The target is an antitoxin Xre/MbcA/ParS-like toxin-binding domain-containing protein from Dyella.

Target sequence: MSNSLLLRILALAERIEPDREAIWEWFFRTPISPYGRTAYELGQDGEGDAVIAFLERAIEASNTSHLDVIPAQAGIL

Starting nanobody, numbered sequentially along the chain: QLQLVESGGGLVQAGGSMRLSCAASRNVIIILMGWHRQAPGKQRELVAKIKRGTPNYADSVKGRFTISRDNTKNTVYLQMNSLKVEDTAVYYCAALTLGSIDDYWGQGTQVTVSS

Predicted structure:
């Protein structure tokens, strides 16, 4: 995996989790659904764009979780 | 695979208190975690959630319910005080993690408040 890809992944993950050690634990050990593979494995297999897309969607999901709004059933995903 | 396990539900008299627990089955980055409930004949509604230690509540439970997180145990609690019959519902734990863009849901635990 390229150094530029790695730096991009770490920068995006830090927007969700400020603890660098937790990010490294996630990077090496947490399988990402639906792939069933870690960010490290995906990056080594040339699937780094999938990791970036996942992180961008995770950031968006965290930002749309406004606590003053109680959505109907379809808004809880 | 991550599993969420709820516990602590049951029967309680109005005005009483109850504490629900939700434990994640493995260590994972949790972006947010929370409780929803579904009463008979109603749509599922958000009750409380916690994101990076910041709690938030539905207006109907504010001041009576408290959500808290024990990061050492990957466990989230819902302390429910001054319970009302209207709080009767199945309570579901939900979590968004850095392992999936889809939420994980527990199986639910019944809370019944009798007058």
């Amino acid at each position: 995996m390229s150094n530029s890809l790695l730096l991009r992944i770490l920068a995006l993950a830090e927007r969700i989790e400020p603890d660098r050690e937790a990010i490294w634990e996630w990077f090496f050990r947490t399988p990402i659904s639906p792939y069933g593979r870690t960010a490290y494995e995906l990056g080594q297999d040339g699937e780094g764009d999938a990791v970036i897309a996942f992180l961008e969607r995770a950031i968006e999901a965290s930002n749309t979780s406004h606590l003053d709004v109680i959505p109907a059933q379809a808004g809880i995903l | 695979q991550l599993q969420l396990v709820e516990s602590g539900g049951g029967l309680v008299q109005a005005g009483g208190s109850m504490r629900l627990s939700c434990a994640a089955s493995r260590n994972v980055i949790i972006i947010l975690m929370g409780w929803h409930r579904q009463a008979p004949g109603k749509q599922r509604e958000l009750v409380a959630k916690i994101k990076r230690g910041t709690p938030n509540y539905a207006d109907s439970v504010k001041g009576r319910f408290t959500i808290s997180r024990d990061n050492t145990k990957n466990t989230v609690y819902l302390q429910m005080n001054s319970l009302k019959v209207e709080d009767t519902a199945v309570y579901y734990c939900a979590a968004l993690t850095l392992g999936s863009i889809d939420d994980y849901w527990g199986q639910g635990t019944q809370v019944t408040v009798s007058s």

Every structure and outcome described here comes from a model's prediction, not from an experiment.

## Design 1: S100->Y

The first mutation is S100->Y in the nanobody's CDR3, and predicted affinity decreases. Serine only grazes the target's S33 and F54. Tyrosine rests against S33, and elsewhere binder R69 gains a salt bridge to target E17. These contacts look like gains, so they don't explain the decline. The starting sequence remains the baseline, the best design so far.

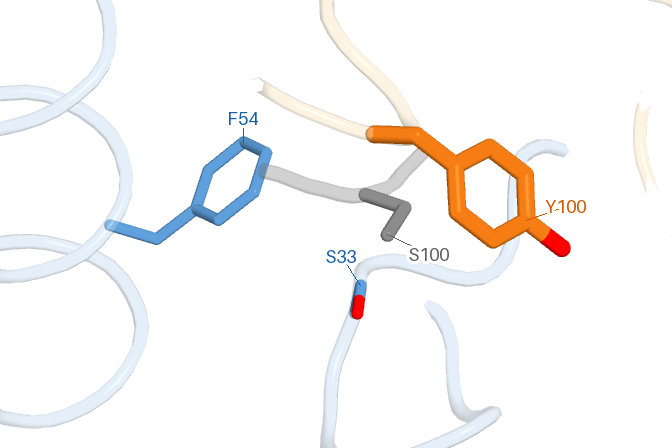
S100->Y beside target S33 and F54, with the old side chain in gray, the new one in orange and target residues in blue. In every panel, a dashed line is a polar contact in that particular model; the text counts only contacts that most of the models share.

## Design 2: K49->Y

With K49->Y in CDR2, predicted affinity decreases. The lysine hydrogen-bonds to target S65 and leans on L67, whereas tyrosine lies against target D68. The pose shifts, bringing binder L46 onto target I70 and binder L98 onto target L55. The new packing apparently fails to make up for the lysine's contacts.

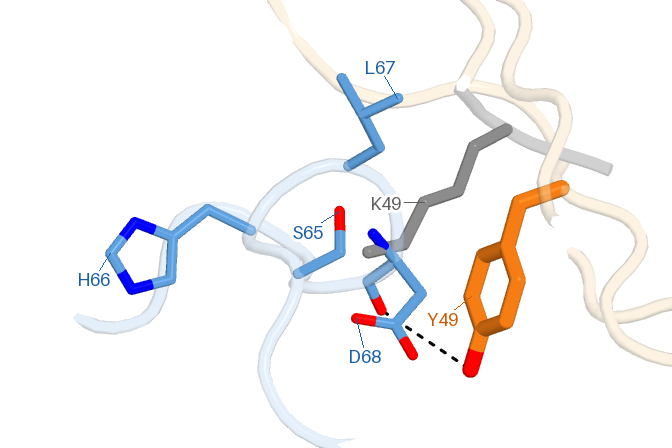
K49->Y with target residues S65, H66, L67 and D68.

## Design 3: I29->V/L32->I/L98->P

I29->V/L32->I/L98->P alters CDR1 twice and CDR3 once. Predicted affinity decreases sharply, and the nanobody can't be placed with confidence. In the baseline, I29 sits against target E17, A22 and W26, while L32 brushes target S65. Binder L98 contacts target W26 and F54 and makes a backbone hydrogen bond to W26. Proline restricts the backbone and has no amide hydrogen, making it a plausible culprit, though the three effects can't be separated.

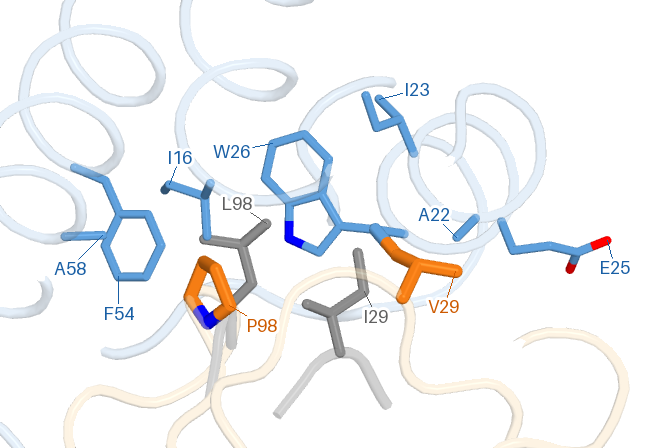
I29->V/L98->P among target residues including A22, W26 and F54.

## Design 4: I31->V/T54->E/I101->P

Predicted affinity decreases with I31->V/T54->E/I101->P, one mutation in each CDR. Beforehand, I31 touches target I16 and S62, I101 touches target F54 and R57, and the binder's T54 has no consistent partner. Proline may distort CDR3 where it meets the target helix, but without a reliable pose that remains a guess.

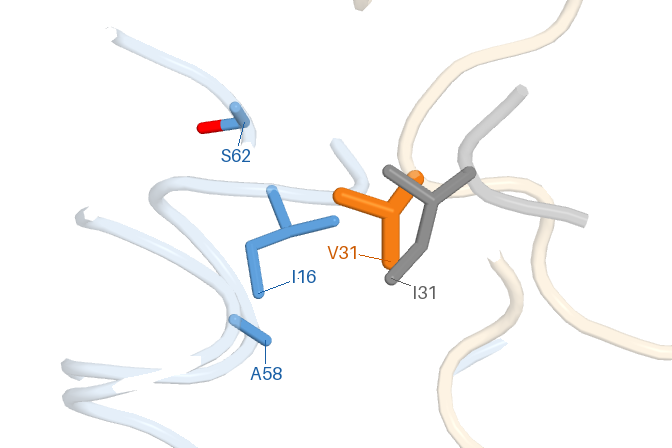
I31->V near target I16, A58 and S62.

## Design 5: Y57->W/L98->K/S100->V

Y57->W/L98->K/S100->V, spanning CDR2 and CDR3, brings a large decrease in predicted affinity. No convincing pose emerges. Binder Y57 has no stable target contact to lose, and S100 has only faint ones. Suspicion therefore falls on the lysine, which puts a charge where leucine meets the target's aromatic W26 and F54. Burying a charge without a partner is usually costly.

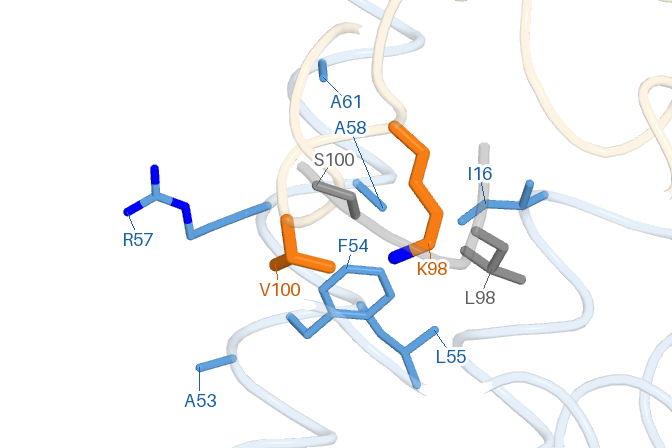
L98->K/S100->V laid onto the baseline's pose, with target residues including I16, F54, L55 and A58.

## Design 6: I31->L/L96->V/G99->L

When CDR1 and CDR3 receive I31->L/L96->V/G99->L, predicted affinity decreases. L31 keeps target I16 and S62 and adds A58, V96 still meets target A61, and L99 preserves the backbone-to-backbone hydrogen bond with target S33. Binder K51 even gains a hydrogen bond to target N63. Nothing in these contacts accounts for the loss.

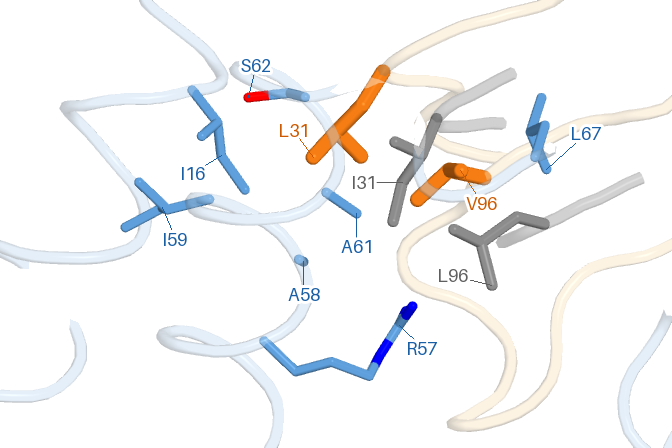
I31->L/L96->V with target residues including I16, A58, A61 and S62.

## Design 7: L32->R/G99->F/I101->E

Next comes L32->R/G99->F/I101->E in CDR1 and CDR3, and predicted affinity decreases steeply. The model finds no dependable pose. Arginine replaces a leucine that skims target S65, a bulky ring replaces the glycine bonded to target S33, and glutamate replaces the isoleucine lying on target F54 and R57. An acid could in principle pair with R57, but it is probably a poor neighbor for F54.

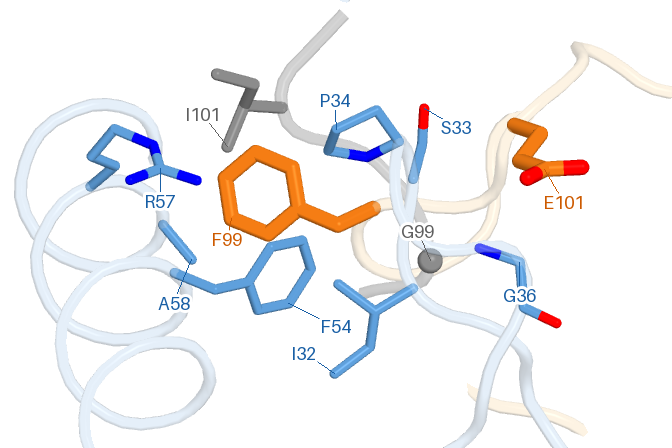
G99->F/I101->E alongside target residues including S33, F54 and R57.

## Design 8: L96->M/G99->N

The CDR3 pair L96->M/G99->N decreases predicted affinity and leaves the pose uncertain. In the baseline, L96 covers target A61 and the backbone of G99 bonds to that of target S33. A more flexible methionine might cover the small alanine less well, or asparagine might disturb the loop. This design can't distinguish the two.

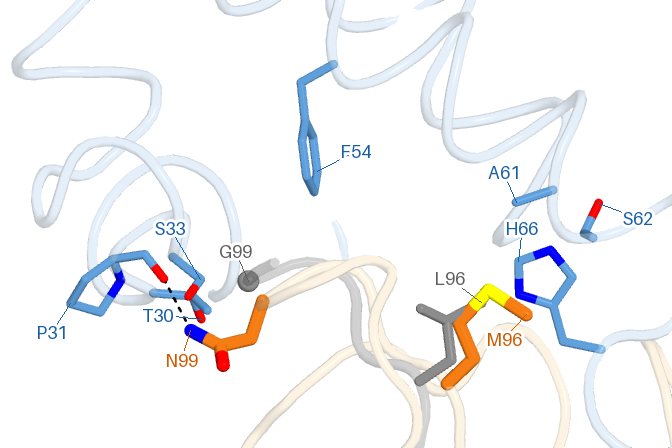
L96->M/G99->N with target residues including T30, S33 and A61.

## Design 9: I101->L

Predicted affinity increases with the single CDR3 mutation I101->L. Leucine retains the isoleucine's contacts with target F54 and R57 and also reaches A58. The two side chains are equal in size and both hydrophobic, but leucine branches one carbon farther from the backbone, a shape that seems to fit this face of the helix better. This design becomes the baseline.

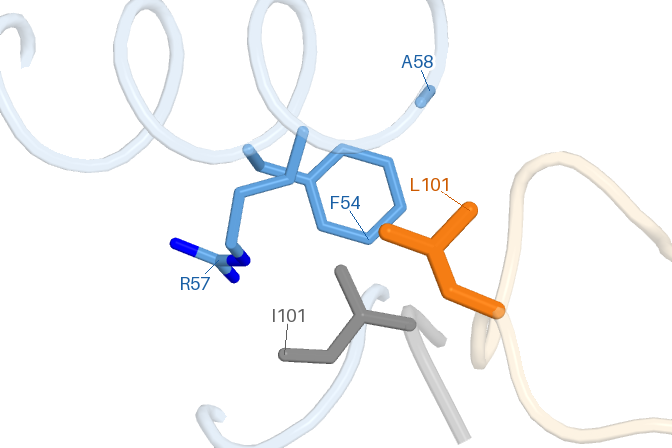
I101->L against target F54, R57 and A58.

## Design 10: I29->T/L101->V/D103->P

Adding I29->T/L101->V/D103->P to CDR1 and CDR3 greatly decreases predicted affinity, and no trustworthy pose remains. Threonine is smaller and more polar than the isoleucine lying on target E17, A22 and W26. Valine shortens the side chain that reaches target F54, R57 and A58, and proline replaces an aspartate touching target L67. Trimming two hydrophobic contacts at once may be too much.

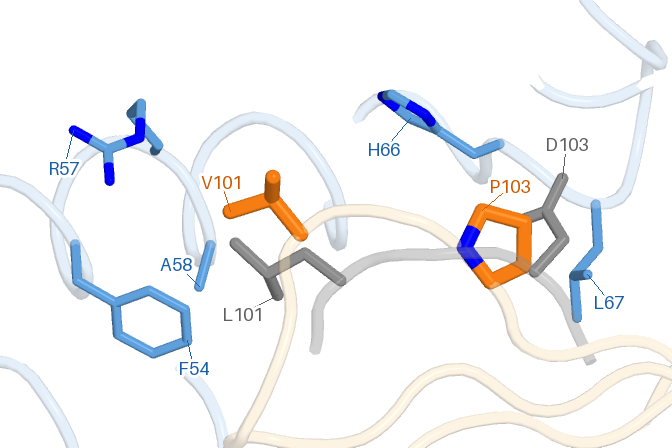
L101->V/D103->P with target F54, R57, A58, H66 and L67.

## Design 11: M33->A/G99->E

M33->A/G99->E changes one residue each in CDR1 and CDR3, and predicted affinity increases. Binder M33 has no regular contact with the target, while alanine lightly touches target L67. E99 keeps the backbone hydrogen bond with target S33 and lays its side chain against T30, which glycine cannot do.

The pose also shifts: binder R69 forms a salt bridge with target E17, and framework residue W105 meets target P71. The benefit could come from either mutation or from both together. Both join I101->L in the baseline.

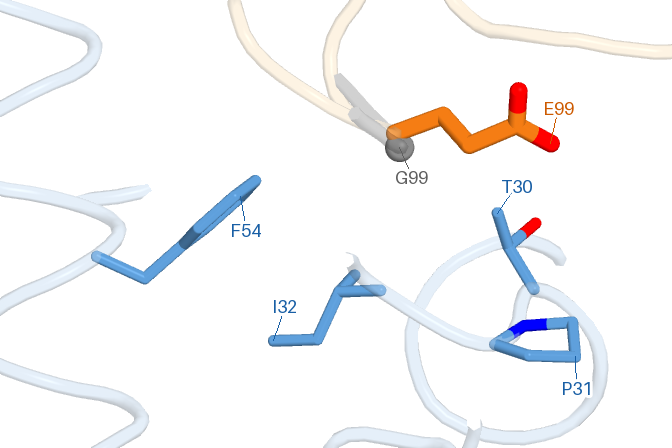
G99->E near target T30, P31, I32 and F54.

## Design 12: I31->V

On its own, I31->V in CDR1 leaves predicted affinity essentially unchanged. Valine is one carbon smaller but still touches target I16, and binder L98 now reaches that residue too. Three pairings disappear: binder R69 with target E17, binder E99 with target T30, and binder W105 with target P71. Gains and losses may roughly cancel, and the baseline keeps its isoleucine.

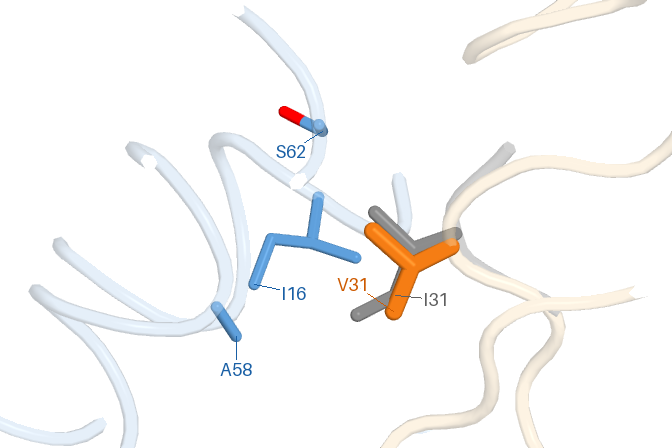
I31->V beside target I16, A58 and S62.

## Design 13: S100->D

Predicted affinity holds about level with S100->D in CDR3. Like serine, aspartate makes only glancing contact with target S33 and F54, so the added charge appears to have little to act on. Binder A94 picks up a contact with target L67 to no evident benefit, and the mutation is set aside.

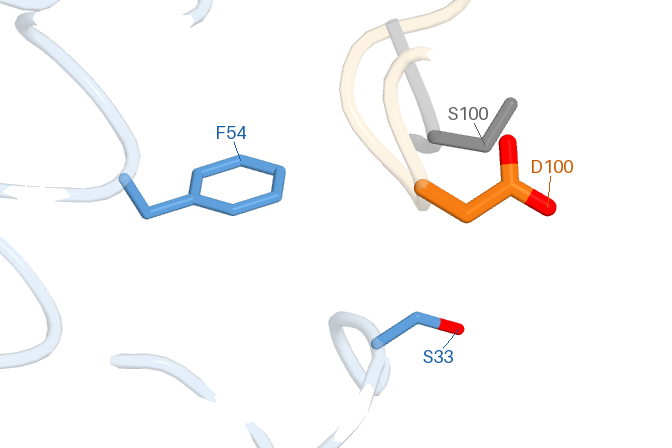
S100->D next to target S33 and F54.

## Design 14: I29->W/L96->V/D103->N

With I29->W/L96->V/D103->N in CDR1 and CDR3, predicted affinity decreases sharply. Tryptophan stays against target E17 and A22 and adds a hydrogen bond to E17, but loses the isoleucine's contact with W26. V96 no longer holds target A61. N103 only skims target H66 and L67, where aspartate rests on H66. Binder L98 also loses target F54. One new hydrogen bond seems poor compensation for so much lost hydrophobic packing.

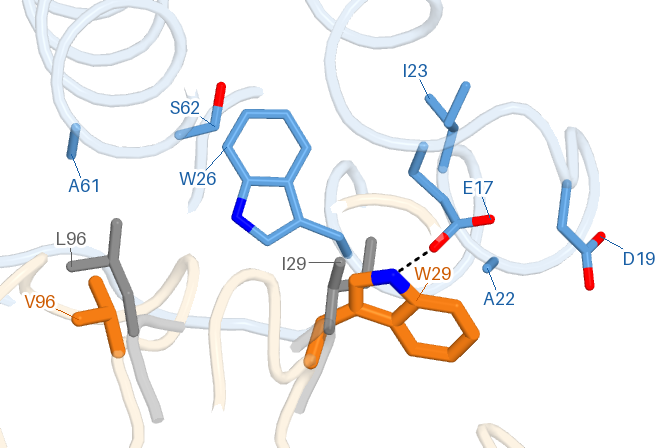
I29->W/L96->V among target residues including E17, A22, W26 and A61.

## Design 15: I29->D/L32->I/L98->K

A large decrease in predicted affinity follows I29->D/L32->I/L98->K, again in CDR1 and CDR3. The model can't settle on a pose. Binder I29 and L98, which both lie against target W26, become charged, and the aspartate may also repel target E17. Binder L32, which in this baseline rests on target L67, changes shape as well. Both designs containing L98->K fare badly, although neither tests it alone.

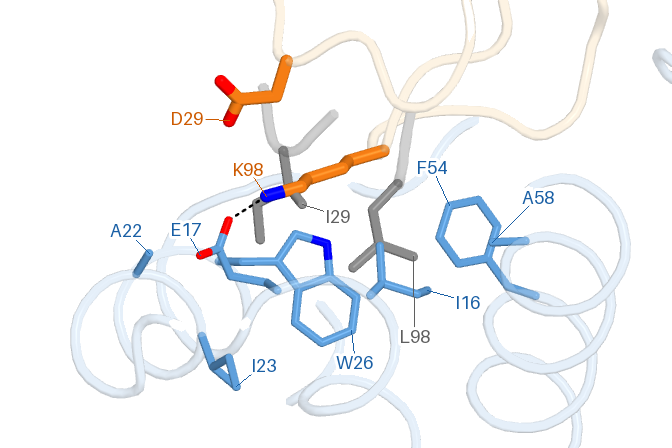
I29->D/L98->K with target residues including E17, A22, W26 and F54.

## Design 16: R52->K/L98->V/E99->D

R52->K/L98->V/E99->D makes three conservative swaps across CDR2 and CDR3. Predicted affinity decreases greatly, with no reliable pose. In the baseline, R52 hydrogen-bonds to the backbone of target E14 and R15 and lies along R15 and I16, an arrangement lysine may struggle to copy without arginine's broad guanidinium group. The other swaps shorten the side chains reaching target W26, F54 and T30. Preserving chemical class need not preserve fit.

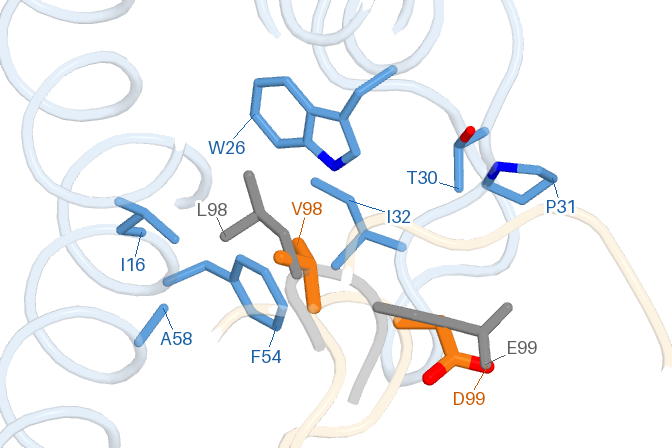
L98->V/E99->D near target residues including W26, T30 and F54.

## Design 17: I31->V/S100->D/D103->P

For I31->V/S100->D/D103->P in CDR1 and CDR3, predicted affinity increases. V31 touches target A58 as well as I16, and D100 now settles against target S33 with a hydrogen bond. P103 gives up the aspartate's contact with target H66. Elsewhere, binder K49 bonds to the backbone of target T64 and binder L98 gains target I16, while binder R52 and R69 lose their bonds to target E14 and E17, respectively.

The first two mutations are each neutral alone, so the gain presumably needs the proline or the combination. Proline might stiffen CDR3 in a helpful shape. All three enter the baseline.

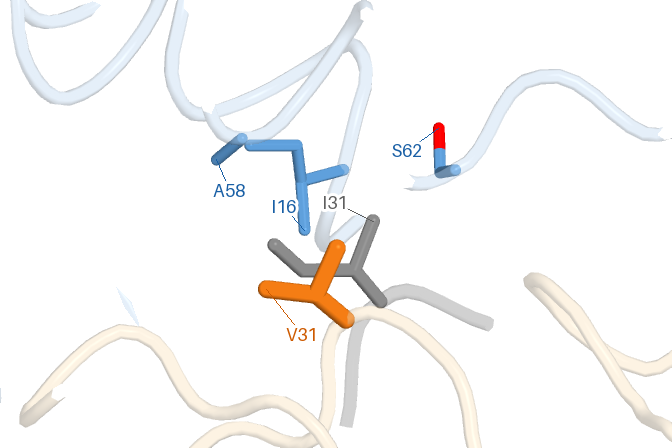
I31->V with target residues I16, A58 and S62.

## Design 18: L96->A/L98->F/D100->N

Three CDR3 mutations, L96->A/L98->F/D100->N, together decrease predicted affinity. Phenylalanine keeps the leucine's contacts with target I16, W26, F54 and L55 and adds A13 and A58. However, A96 loses target A61, N100 loses the hydrogen bond to target S33, and binder V31 comes away from target I16. These losses may outweigh the ring's wider reach, even with binder L46 now touching target L67 and binder K49 bonding to the backbone of target H66.

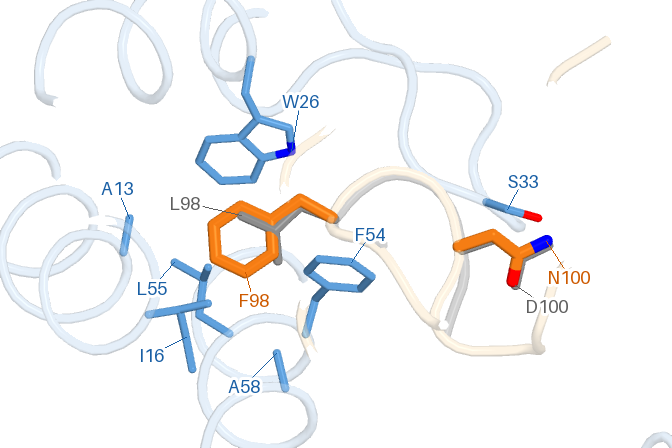
L98->F/D100->N among target residues including I16, W26, S33 and F54.

## Design 19: L98->Y

Predicted affinity decreases with L98->Y alone in CDR3. Tyrosine retains the leucine's packing and its backbone hydrogen bond to target W26. It also reaches target A13 and A58 and hydrogen-bonds to the A13 backbone, while binder V31 gains target S62. The contacts don't explain the outcome, though the larger, stiffer ring may fit with some strain. The baseline keeps leucine.

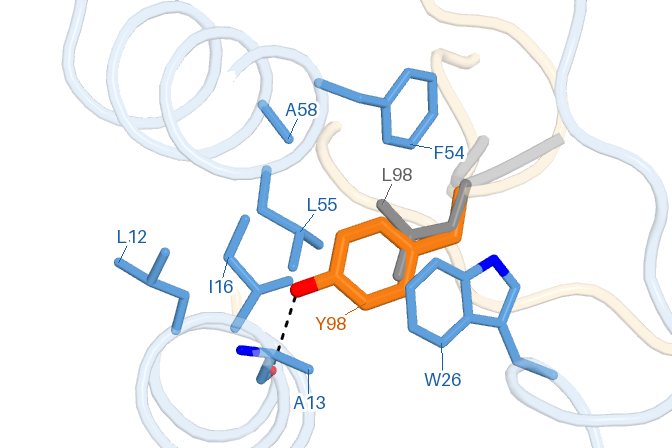
L98->Y surrounded by target residues including A13, I16, W26, F54 and L55.

## The final design

Design 17 is the best overall, with a confidently modelled interface and a large increase in predicted affinity over the start. It carries I31->V/M33->A/G99->E/S100->D/I101->L/D103->P.

Final sequence: QLQLVESGGGLVQAGGSMRLSCAASRNVIIVLAGWHRQAPGKQRELVAKIKRGTPNYADSVKGRFTISRDNTKNTVYLQMNSLKVEDTAVYYCAALTLEDLDPYWGQGTQVTVSS

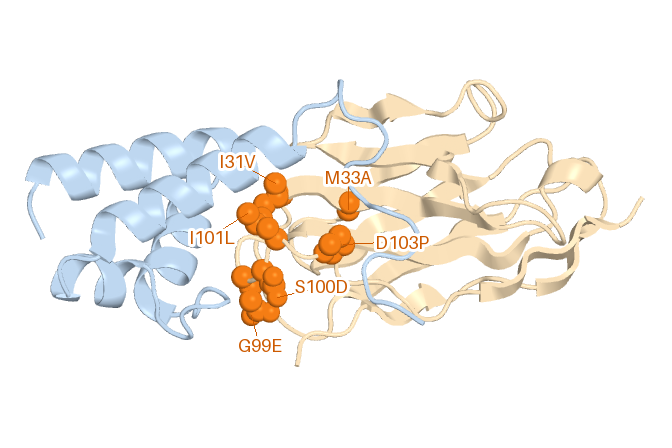
The final complex, with the target in pale blue, the nanobody in pale orange and side chains that differ from the start as orange spheres.

## What this target wants from a binder

The predictions favor medium-sized aliphatic side chains against the target's helices. At the center, binder L98 meets target I16, W26, F54 and L55. Around it, binder I29 covers target A22 and W26, V31 covers target I16 and A58, L96 covers target A61, and L101 covers target F54, R57 and A58. Leucine over isoleucine at 101 is the only gain traced to a single mutation, while position 31 accepts either valine or isoleucine.

Polar contacts border this core. The binder's backbone at 98 and 99 bonds to target W26 and S33, and its long, basic K49 and R52 reach the target backbone at T64 and R15. Acidic side chains suit binder positions 99 and 100, beside target T30 and S33, though they are favored only as parts of combinations: E99 with A33, and D100 with V31 and P103.

The predictions disfavor tyrosine at binder positions 49, 98 and 100, even where it adds contacts. Designs with a charge at 29, 98 or 101, or a proline at 98 or 101, also lose predicted affinity, although each carries other mutations too. Every design that replaces I29, L96 or L98 falls below its baseline, so the predictions favor keeping those three and refining the fit around them.